The target was mitochondrial rRNA methyltransferase 2 from Batrachochytrium dendrobatidis.

Target sequence: MYSSGQWFNRQASDPFVKNRIKWNLRSRSAFKLKELQSKYNFMKPGQVVLDLGAAPGGWTQVALDAVWPDRAQSMDGRVIAVDLLPIEPIDGAEILLGDVHEDAVLQQIYTLAAYPYQPEGPVVDVVLSDMAHSFTGHRSTDAARVQNLCEFALSVASHPWLLKPGGNFLCKYLRGDGDQELKKLCQSRFQQVIVTKPKASRQGSAEAYFLCLGFIADNKA

Starting minibinder sequence: MSEFTLAAEALFLISRIGRADDPEAEAELAREIESLLREAGDSPLMRAVRAHFERVREWKEERRR

Modelled complex:
């Protein structure tokens, strides 16, 4: 009898994979996410996580630790990492090289998230977005571009077949012009929006996070 | 197999190519992926899966150089 669980179990039982993930976080932003996960516990074992703008993979590693904490067990959770840039392979994660603006890439995300069941409706428990990378040298245009990326990430999460009702969304943003409008937009789509800045963030940085809890789906029928 | 199942299995195998260190294992995975893609036929989803496959192979070729 075939099942997707046996495919993932072989990868999950590799001691080298466990040690490498445990000791080899790929970016400083990974420590920021780890801190937020420890504080708010917004990702849980068995969940499906979509990591938008995932390269180089640091957030993906943290998400895997949260949703599939014992890699020796059968597959418990699933992380799908998407970026235009290559990501060094992470055992246990599904990596897509693609542009999330394309419907076909969204279909690939759904396919990986929904397998083997292909339900009618949304299949993702948590969406993470770190697409708002820092810009240099450009004043108020950096804030506007970051707001546009966060709004885009929210629109992807809000797609009818991605984020589940009750699901969570975490988005990095920069404090500044337009961030209150972005906060109101998040508040219109989630039961709770927490504005937070992890201790690992550099002091004085405009960087902050919207942690959005409890997605409110538009179409019930 | 349905298109959904063929796409999913191809995507999972493509992840294994990204991790493969042995050229013969990589070639075997590539042949299996090609077989799934041929069975599935042509659709926007399957074209995206093939494009993803090709980008992963290009990335691996660049690393070997």
């Amino acid at each position: 009898m075939y099942s997707s669980g046996q495919w993932f179990n072989r990868q999950a039982s590799d001691p080298f994979v466990k040690n490498r993930i445990k000791w080899n976080l790929r970016s400083r932003s990974a420590f920021k996410l780890k801190e937020l996960q420890s504080k708010y516990n917004f990702m849980k074992p068995g969940q499906v996580v979509l990591d938008l703008g995932a390269a180089p993979g640091g957030w993906t590693q943290v998400a895997l630790d949260a949703v599939w904490p014992d890699r020796a067990q059968s597959m418990d959770g699933r992380v799908i990492a998407v970026d235009l840039l290559p990501i060094e392979p992470i055992d246990g994660a599904e990596i897509l090289l693609g542009d999330v603006h394309e419907d076909a890439v969204l279909q690939q995300i759904y396919t990986l998230a929904a397998y083997p069941y292909q339900p009618e409706g949304p299949v993702v428990d948590v969406v993470l977005s770190d697409m708002a990378h820092s810009f240099t040298g450009h004043r108020s245009t950096d804030a506007a571009r970051v707001q546009n990326l966060c709004e885009f990430a929210l629109s992807v999460a809000s797609h009818p077949w991605l984020l589940k009702p009750g699901g969570n969304f975490l988005c990095k943003y920069l404090r500044g012009d337009g961030d209150q409008e972005l906060k109101k937009l998040c508040q219109s789509r989630f039961q709770q929006v927490i504005v937070t800045k992890p201790k690992a963030s550099r002091q004085g940085s405009a960087e902050a996070y919207f942690l959005c809890l409890g997605f409110i789906a538009d179409n019930k029928a | 197999m349905s298109e959904f199942t063929l796409a999913a299995e191809a995507l999972f195998l493509i992840s294994r190519i990204g991790r493969a260190d042995d050229p013969e294992a990589e070639a075997e995975l590539a042949r299996e992926i090609e077989s799934l893609l041929r069975e599935a036929g042509d659709s926007p989803l399957m074209r995206a899966v093939r494009a993803h496959f090709e980008r992963v192979r290009e990335w691996k070729e660049e690393r070997r150089r």

All structures and binding effects described here were computed, and none was measured experimentally.

The first round put valine in place of the binder's Glu9, and the design ranked lower. Both side chains only grazed the target's Tyr115. Elsewhere, the backbone of Ala48 gained a hydrogen bond to the target's Gln108 and Val56 settled against its Leu97, so the contacts did not explain the loss. The starting sequence remained the working design.

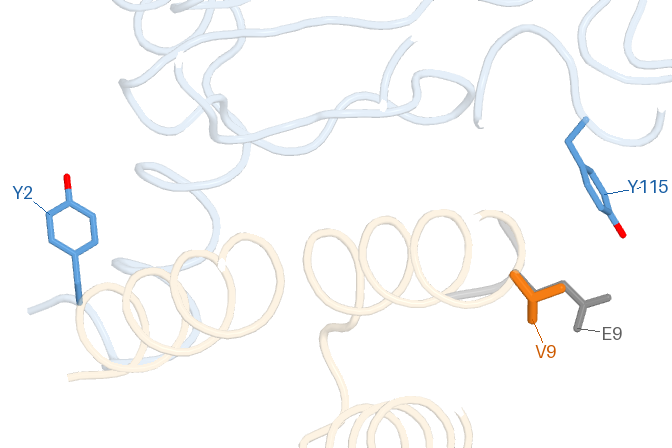
Valine in place of Glu9 near the target's Tyr2 and Tyr115, with the old side chain gray, the new one orange and target residues blue. Here and below, any dashes link polar atoms that lie close in one sampled model; the text counts only contacts that most of the models share.

Round two introduced glutamine in place of Ala7, phenylalanine in place of Ala8, methionine in place of Arg55 and arginine in place of Trp59. The predicted loss was large, with no reliable bound structure. Ala8 had sat against the target's Tyr115 and Trp59 against its Pro86 and Pro89. Crowding the tyrosine or taking a flat ring off the prolines could each have hurt.

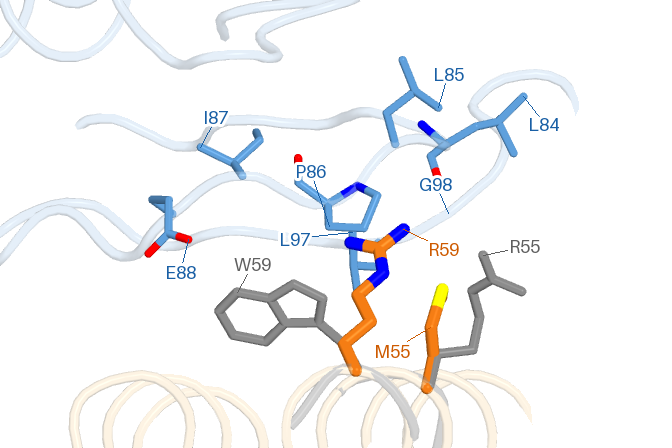
Arg59 and Met55, overlaid on the earlier pose, near the target's Pro86, Glu88 and Leu97.

With arginine in place of both Phe4 and Leu45, and leucine in place of both Phe12 and Arg16, round three ranked far lower. The binder could not be placed with confidence. Phe4 had lain against the target's Thr111, Ala114, Tyr115 and Gln118, Phe12 against its Glu94, Leu112 and Tyr115, and Leu45 against its Gln107 and Gln108. Much of that nonpolar packing was probably disturbed at once.

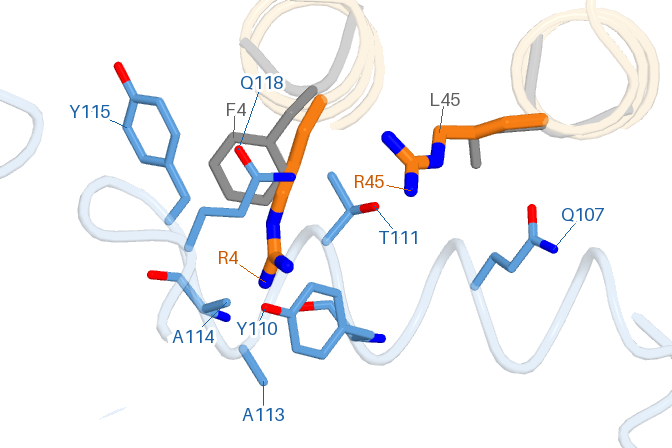
Arg4 and Arg45, overlaid on the earlier pose, near the target's Gln107, Thr111 and Tyr115.

Round four again had arginine in place of Phe4 and leucine in place of Phe12, now with serine in place of Arg19 and histidine in place of Arg63. It was expected to be a much weaker binder, and its pose was uncertain. Besides both aromatic rings, it gave up the arginines that had formed salt bridges, Arg19 with the target's Asp91 and Arg63 with its Glu88.

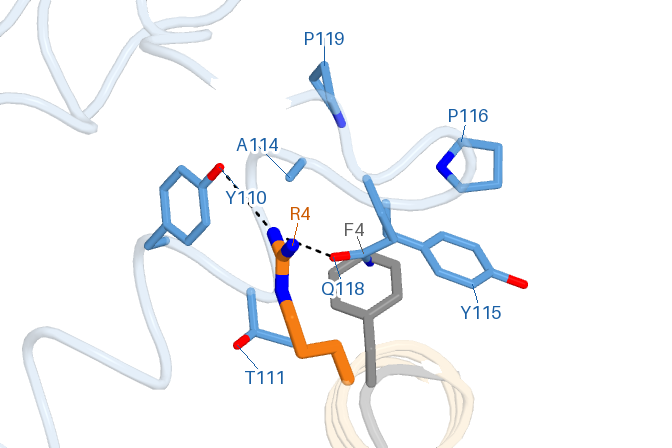
Arg4 beside the target's Thr111, Ala114, Tyr115 and Gln118.

Round five tried only glutamine in place of Ala48, which was predicted to be very harmful. No dependable complex emerged. The alanine's methyl group had fitted against Ala104 and Gln108 on a target helix, and I inferred that this close approach left little room for a longer side chain.

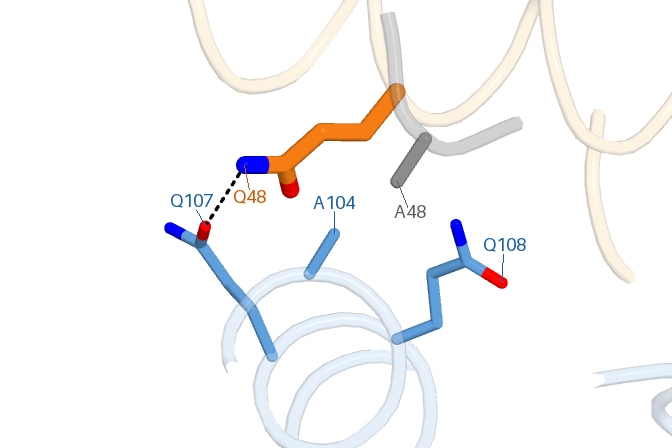
Gln48 beside the target's Ala104, Gln107 and Gln108.

Round six combined arginine in place of Glu9, alanine in place of Leu11, glutamine in place of Phe12 and leucine in place of Ile17. The result was predicted to bind much more weakly. Leu11 had packed against the target's Gln108, Thr111 and Leu112, whereas alanine merely brushed Leu112. Gln12 kept the target's Tyr115 but lost its Glu94 and Leu112, and Arg19 stopped packing against its Asp91. Position 17 stayed clear of the interface. New contacts, Arg9 with the target's Tyr115 and Val49 with its Gln108, apparently could not repay the thinner hydrophobic cover over Leu112.

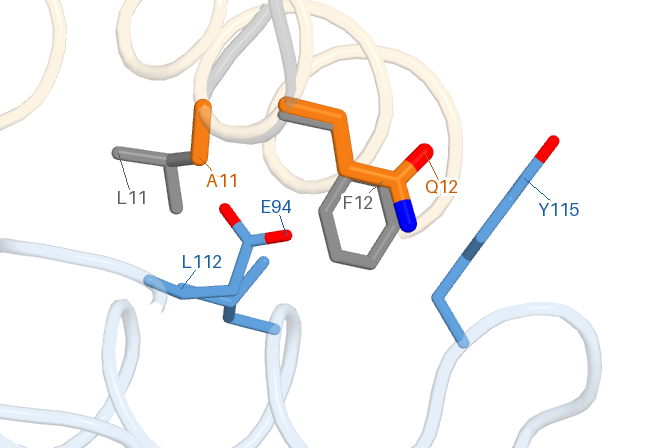
Gln12 and Ala11 near the target's Glu94, Leu112 and Tyr115, with the old binder overlaid on the new pose.

In round seven came methionine in place of Phe4, glycine in place of Glu9, tyrosine in place of Phe12 and isoleucine in place of Ala48. This ranked far lower and gave no trustworthy pose. Isoleucine may have crowded the target's Ala104 and Gln108, as I suspected of glutamine, but glycine also tends to loosen a helix, and both phenylalanines had changed.

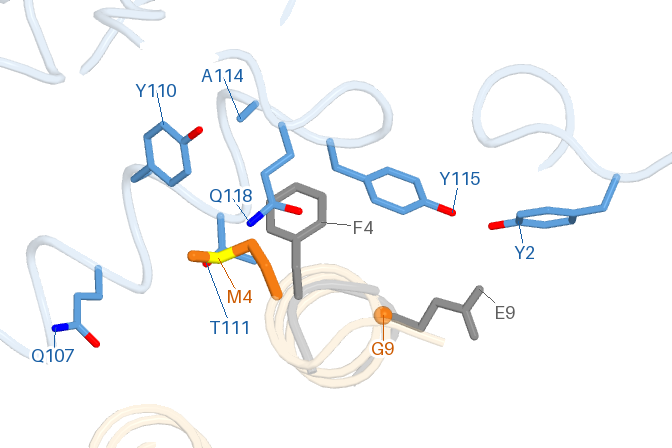
Met4 and Gly9, overlaid on the earlier pose, near the target's Tyr2, Thr111 and Tyr115.

Round eight used aspartate in place of Glu9, threonine in place of Leu13, and arginine in place of both Leu11 and His52. A large predicted loss followed, with the binder's position unresolved. Arg11 brought a charge to the site that had covered the target's Leu112, a plausible liability. His52 had hydrogen-bonded to the backbone of the target's Ile95 and Leu97 and packed against its Leu96 and Leu97, but the cost of replacing it could not be separated out.

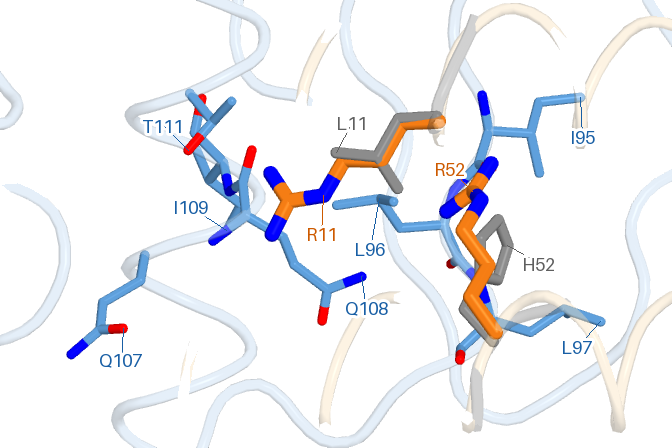
Arg11 and Arg52, overlaid on the earlier pose, near the target's Ile95, Leu97, Gln108 and Thr111.

Round nine put threonine in place of Ser15, and the binder was predicted to bind more tightly. Threonine kept serine's hydrogen bond to the target's Glu94 and added one to the backbone of its Ile95, while Phe4 picked up the target's Tyr117. The extra methyl group may have steadied the hydroxyl against this target strand. This became the working design.

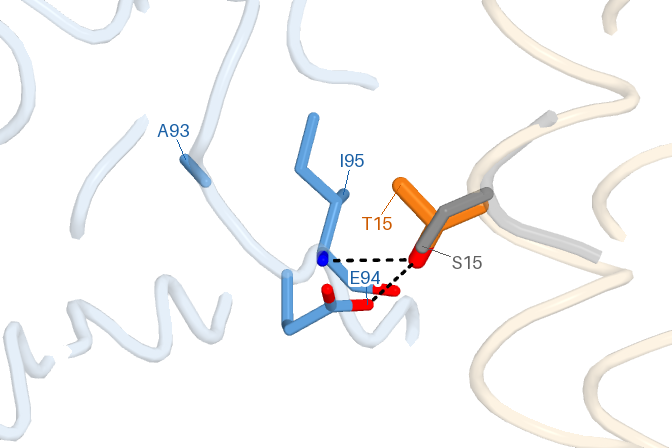
Threonine in place of Ser15 beside the target's Ala93, Glu94 and Ile95.

On that background, round ten added glutamine in place of Leu11, lysine in place of Arg19, and arginine in place of both Leu45 and Val56. The set was predicted to be strongly harmful, and no convincing pose was found. Lysine preserved the charge that had paired with the target's Asp91, but the other mutations all made nonpolar side chains polar, including the leucines that had rested on the target's helix around Gln108.

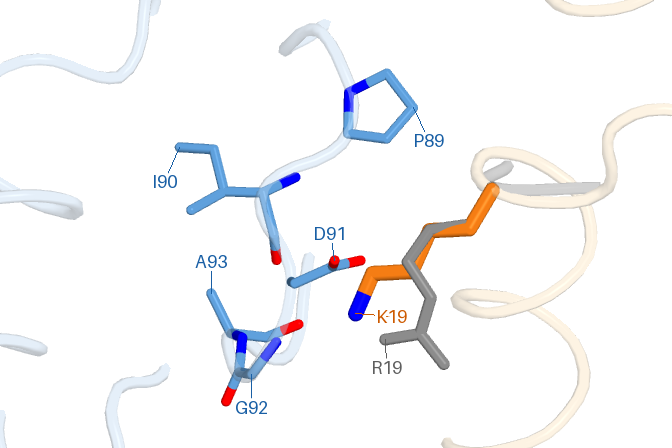
Lys19, overlaid on the earlier pose, near the target's Pro89 and Asp91.

Round eleven brought leucine in place of Phe4, glycine in place of Ala8, tyrosine in place of Trp59 and glutamate in place of Arg63. It ranked far below the working design, without a reliable pose. The first three mutations shrank side chains that had packed against the target's Tyr115 or its loop prolines. The fourth put an acid where arginine had paired with the target's Glu88, inviting repulsion.

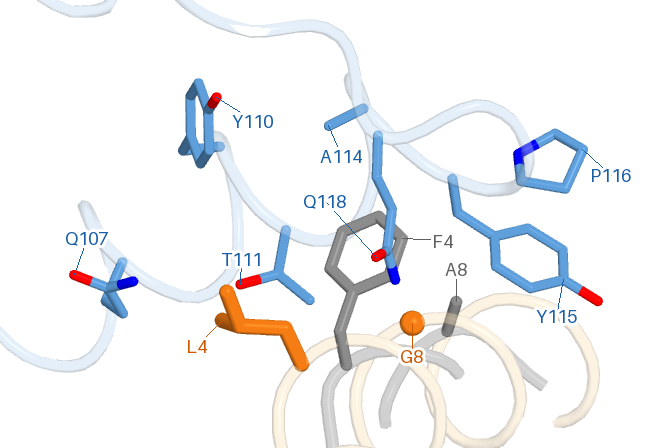
Leu4 and Gly8 near the target's Thr111, Ala114 and Tyr115.

Tyrosine in place of Phe4, isoleucine in place of Ala7, valine in place of Pro44 and arginine in place of Leu45 made up round twelve. The variant was expected to be a far weaker binder, and its placement was unclear. Ala7 and Pro44 had only skimmed the target, so I suspected the new hydroxyl in Phe4's extensively packed site or the charge at position 45, though neither was tested alone.

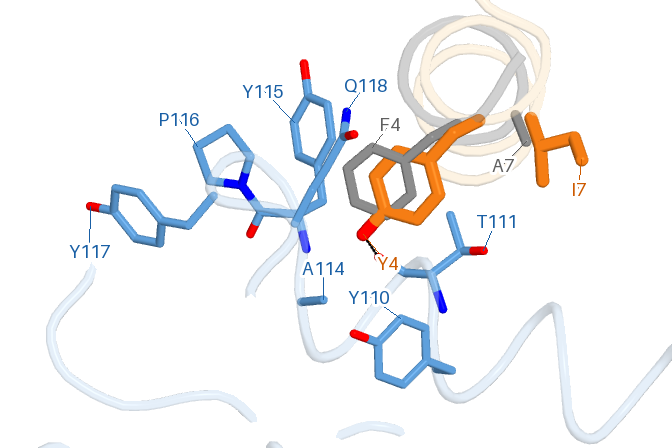
Tyr4 and Ile7 near the target's Tyr110, Thr111, Tyr115 and Tyr117.

Round thirteen, glutamine in place of Glu32, was predicted to be harmless, ranking about level. Neither residue, on the binder's second helix, made steady contact with the target. The mutation was not kept.

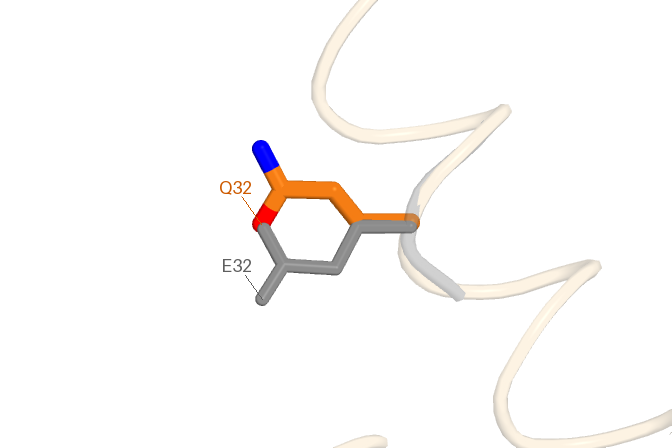
Glutamine in place of Glu32, with no target residue close enough to be drawn.

Round fourteen placed valine in place of Thr15, leucine in place of Gly18, glutamine in place of Arg19 and aspartate in place of Pro44, and ranked lower. Valine packed against the target's Glu94 but, lacking a hydroxyl, lost the hydrogen bonds to it and to Ile95. Gln19 gave up the salt bridge with the target's Asp91 and only grazed that loop. Asp44, like the proline, hardly reached the target's Ala104. Leu18 gained packing on its Ile95, seemingly too little to offset the lost polar contacts.

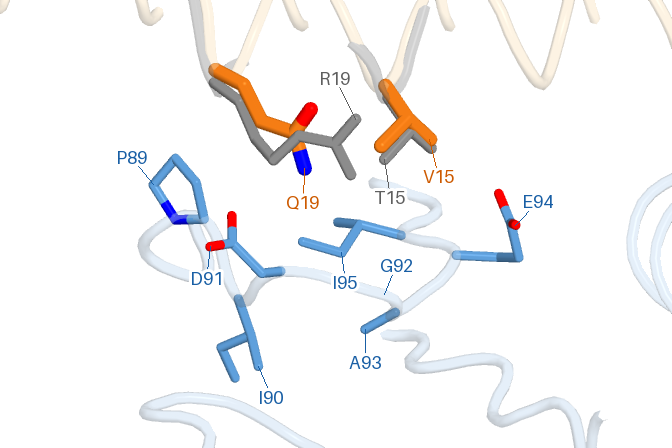
Gln19 and Val15 near the target's Pro89, Asp91, Glu94 and Ile95.

Round fifteen joined arginine in place of Glu9, methionine in place of Ile17, glutamate in place of Pro44 and asparagine in place of His52, for a predicted gain. The mutated residues themselves explained little. Arg9 only brushed the target's Tyr115, Met17 made no steady contact, Glu44 sat near the like-charged Asp103 of the target, and Asn52 lost histidine's hydrogen bonds and packing.

Other residues changed their contacts, however. Arg16 formed a salt bridge with the target's Glu94, while Thr15 let go of that glutamate and packed against Ile95. Val49 gained the target's Gln108, and Trp59 lost its Pro89. This rearrangement may have supplied the benefit, though no single mutation could be credited. All four entered the working design.

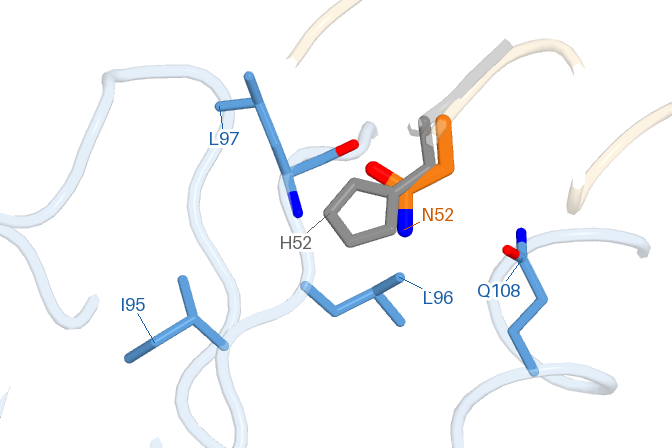
Asn52 near the target's Ile95, Leu96, Leu97 and Gln108.

Round sixteen put histidine in place of Arg16, and the design was predicted to bind far more weakly. Histidine, shorter and mostly neutral, lost the salt bridge to the target's Glu94 and made no steady contact, while Phe4 slipped off the target's Tyr117. As the only mutation, it suggested that this ion pair mattered greatly in the rearranged interface.

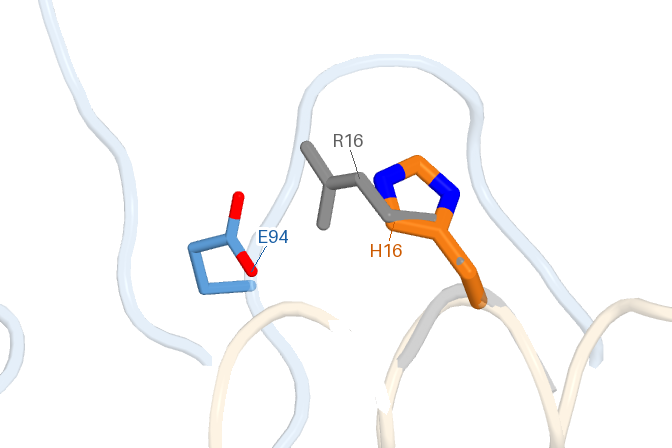
Histidine in place of Arg16 near the target's Glu94.

The best design was therefore that of round fifteen, carrying Arg9, Thr15, Met17, Glu44 and Asn52. It ranked far higher than the start and had a confidently predicted interface.

Final sequence: MSEFTLAARALFLITRMGRADDPEAEAELAREIESLLREAGDSELMRAVRANFERVREWKEERRR

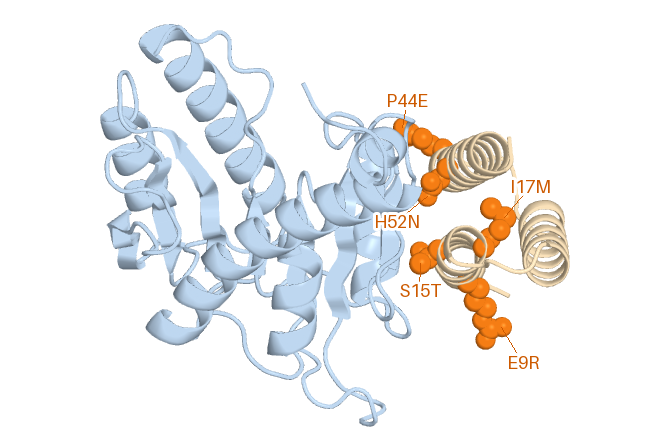
The final complex, with the target pale blue, the binder pale orange and side chains that differ from the start as orange spheres.

The predictions favored nonpolar packing along the target's helix, with Phe4, Ala8 and Phe12 around its Tyr115, Leu11 against its Leu112, and Leu45 and Val49 against its Gln108. Trp59 covered the target's Pro86. Support for these came from the modelled contacts and from combined mutations, whereas the preference for small alanine over glutamine at position 48 was tested alone.

Along the target's strand and loop, the predictions favored threonine at position 15, hydrogen-bonding to the Ile95 backbone, and arginine at position 16, pairing with Glu94. Both had support from single mutations. Arg19 and Arg63 paired with the target's Asp91 and Glu88, and Arg55 bonded to its Leu97 backbone. The modelled results argued against enlarging Ala48, shrinking the buried hydrophobic side chains or making them polar, and removing the positive charges that faced those acidic target residues.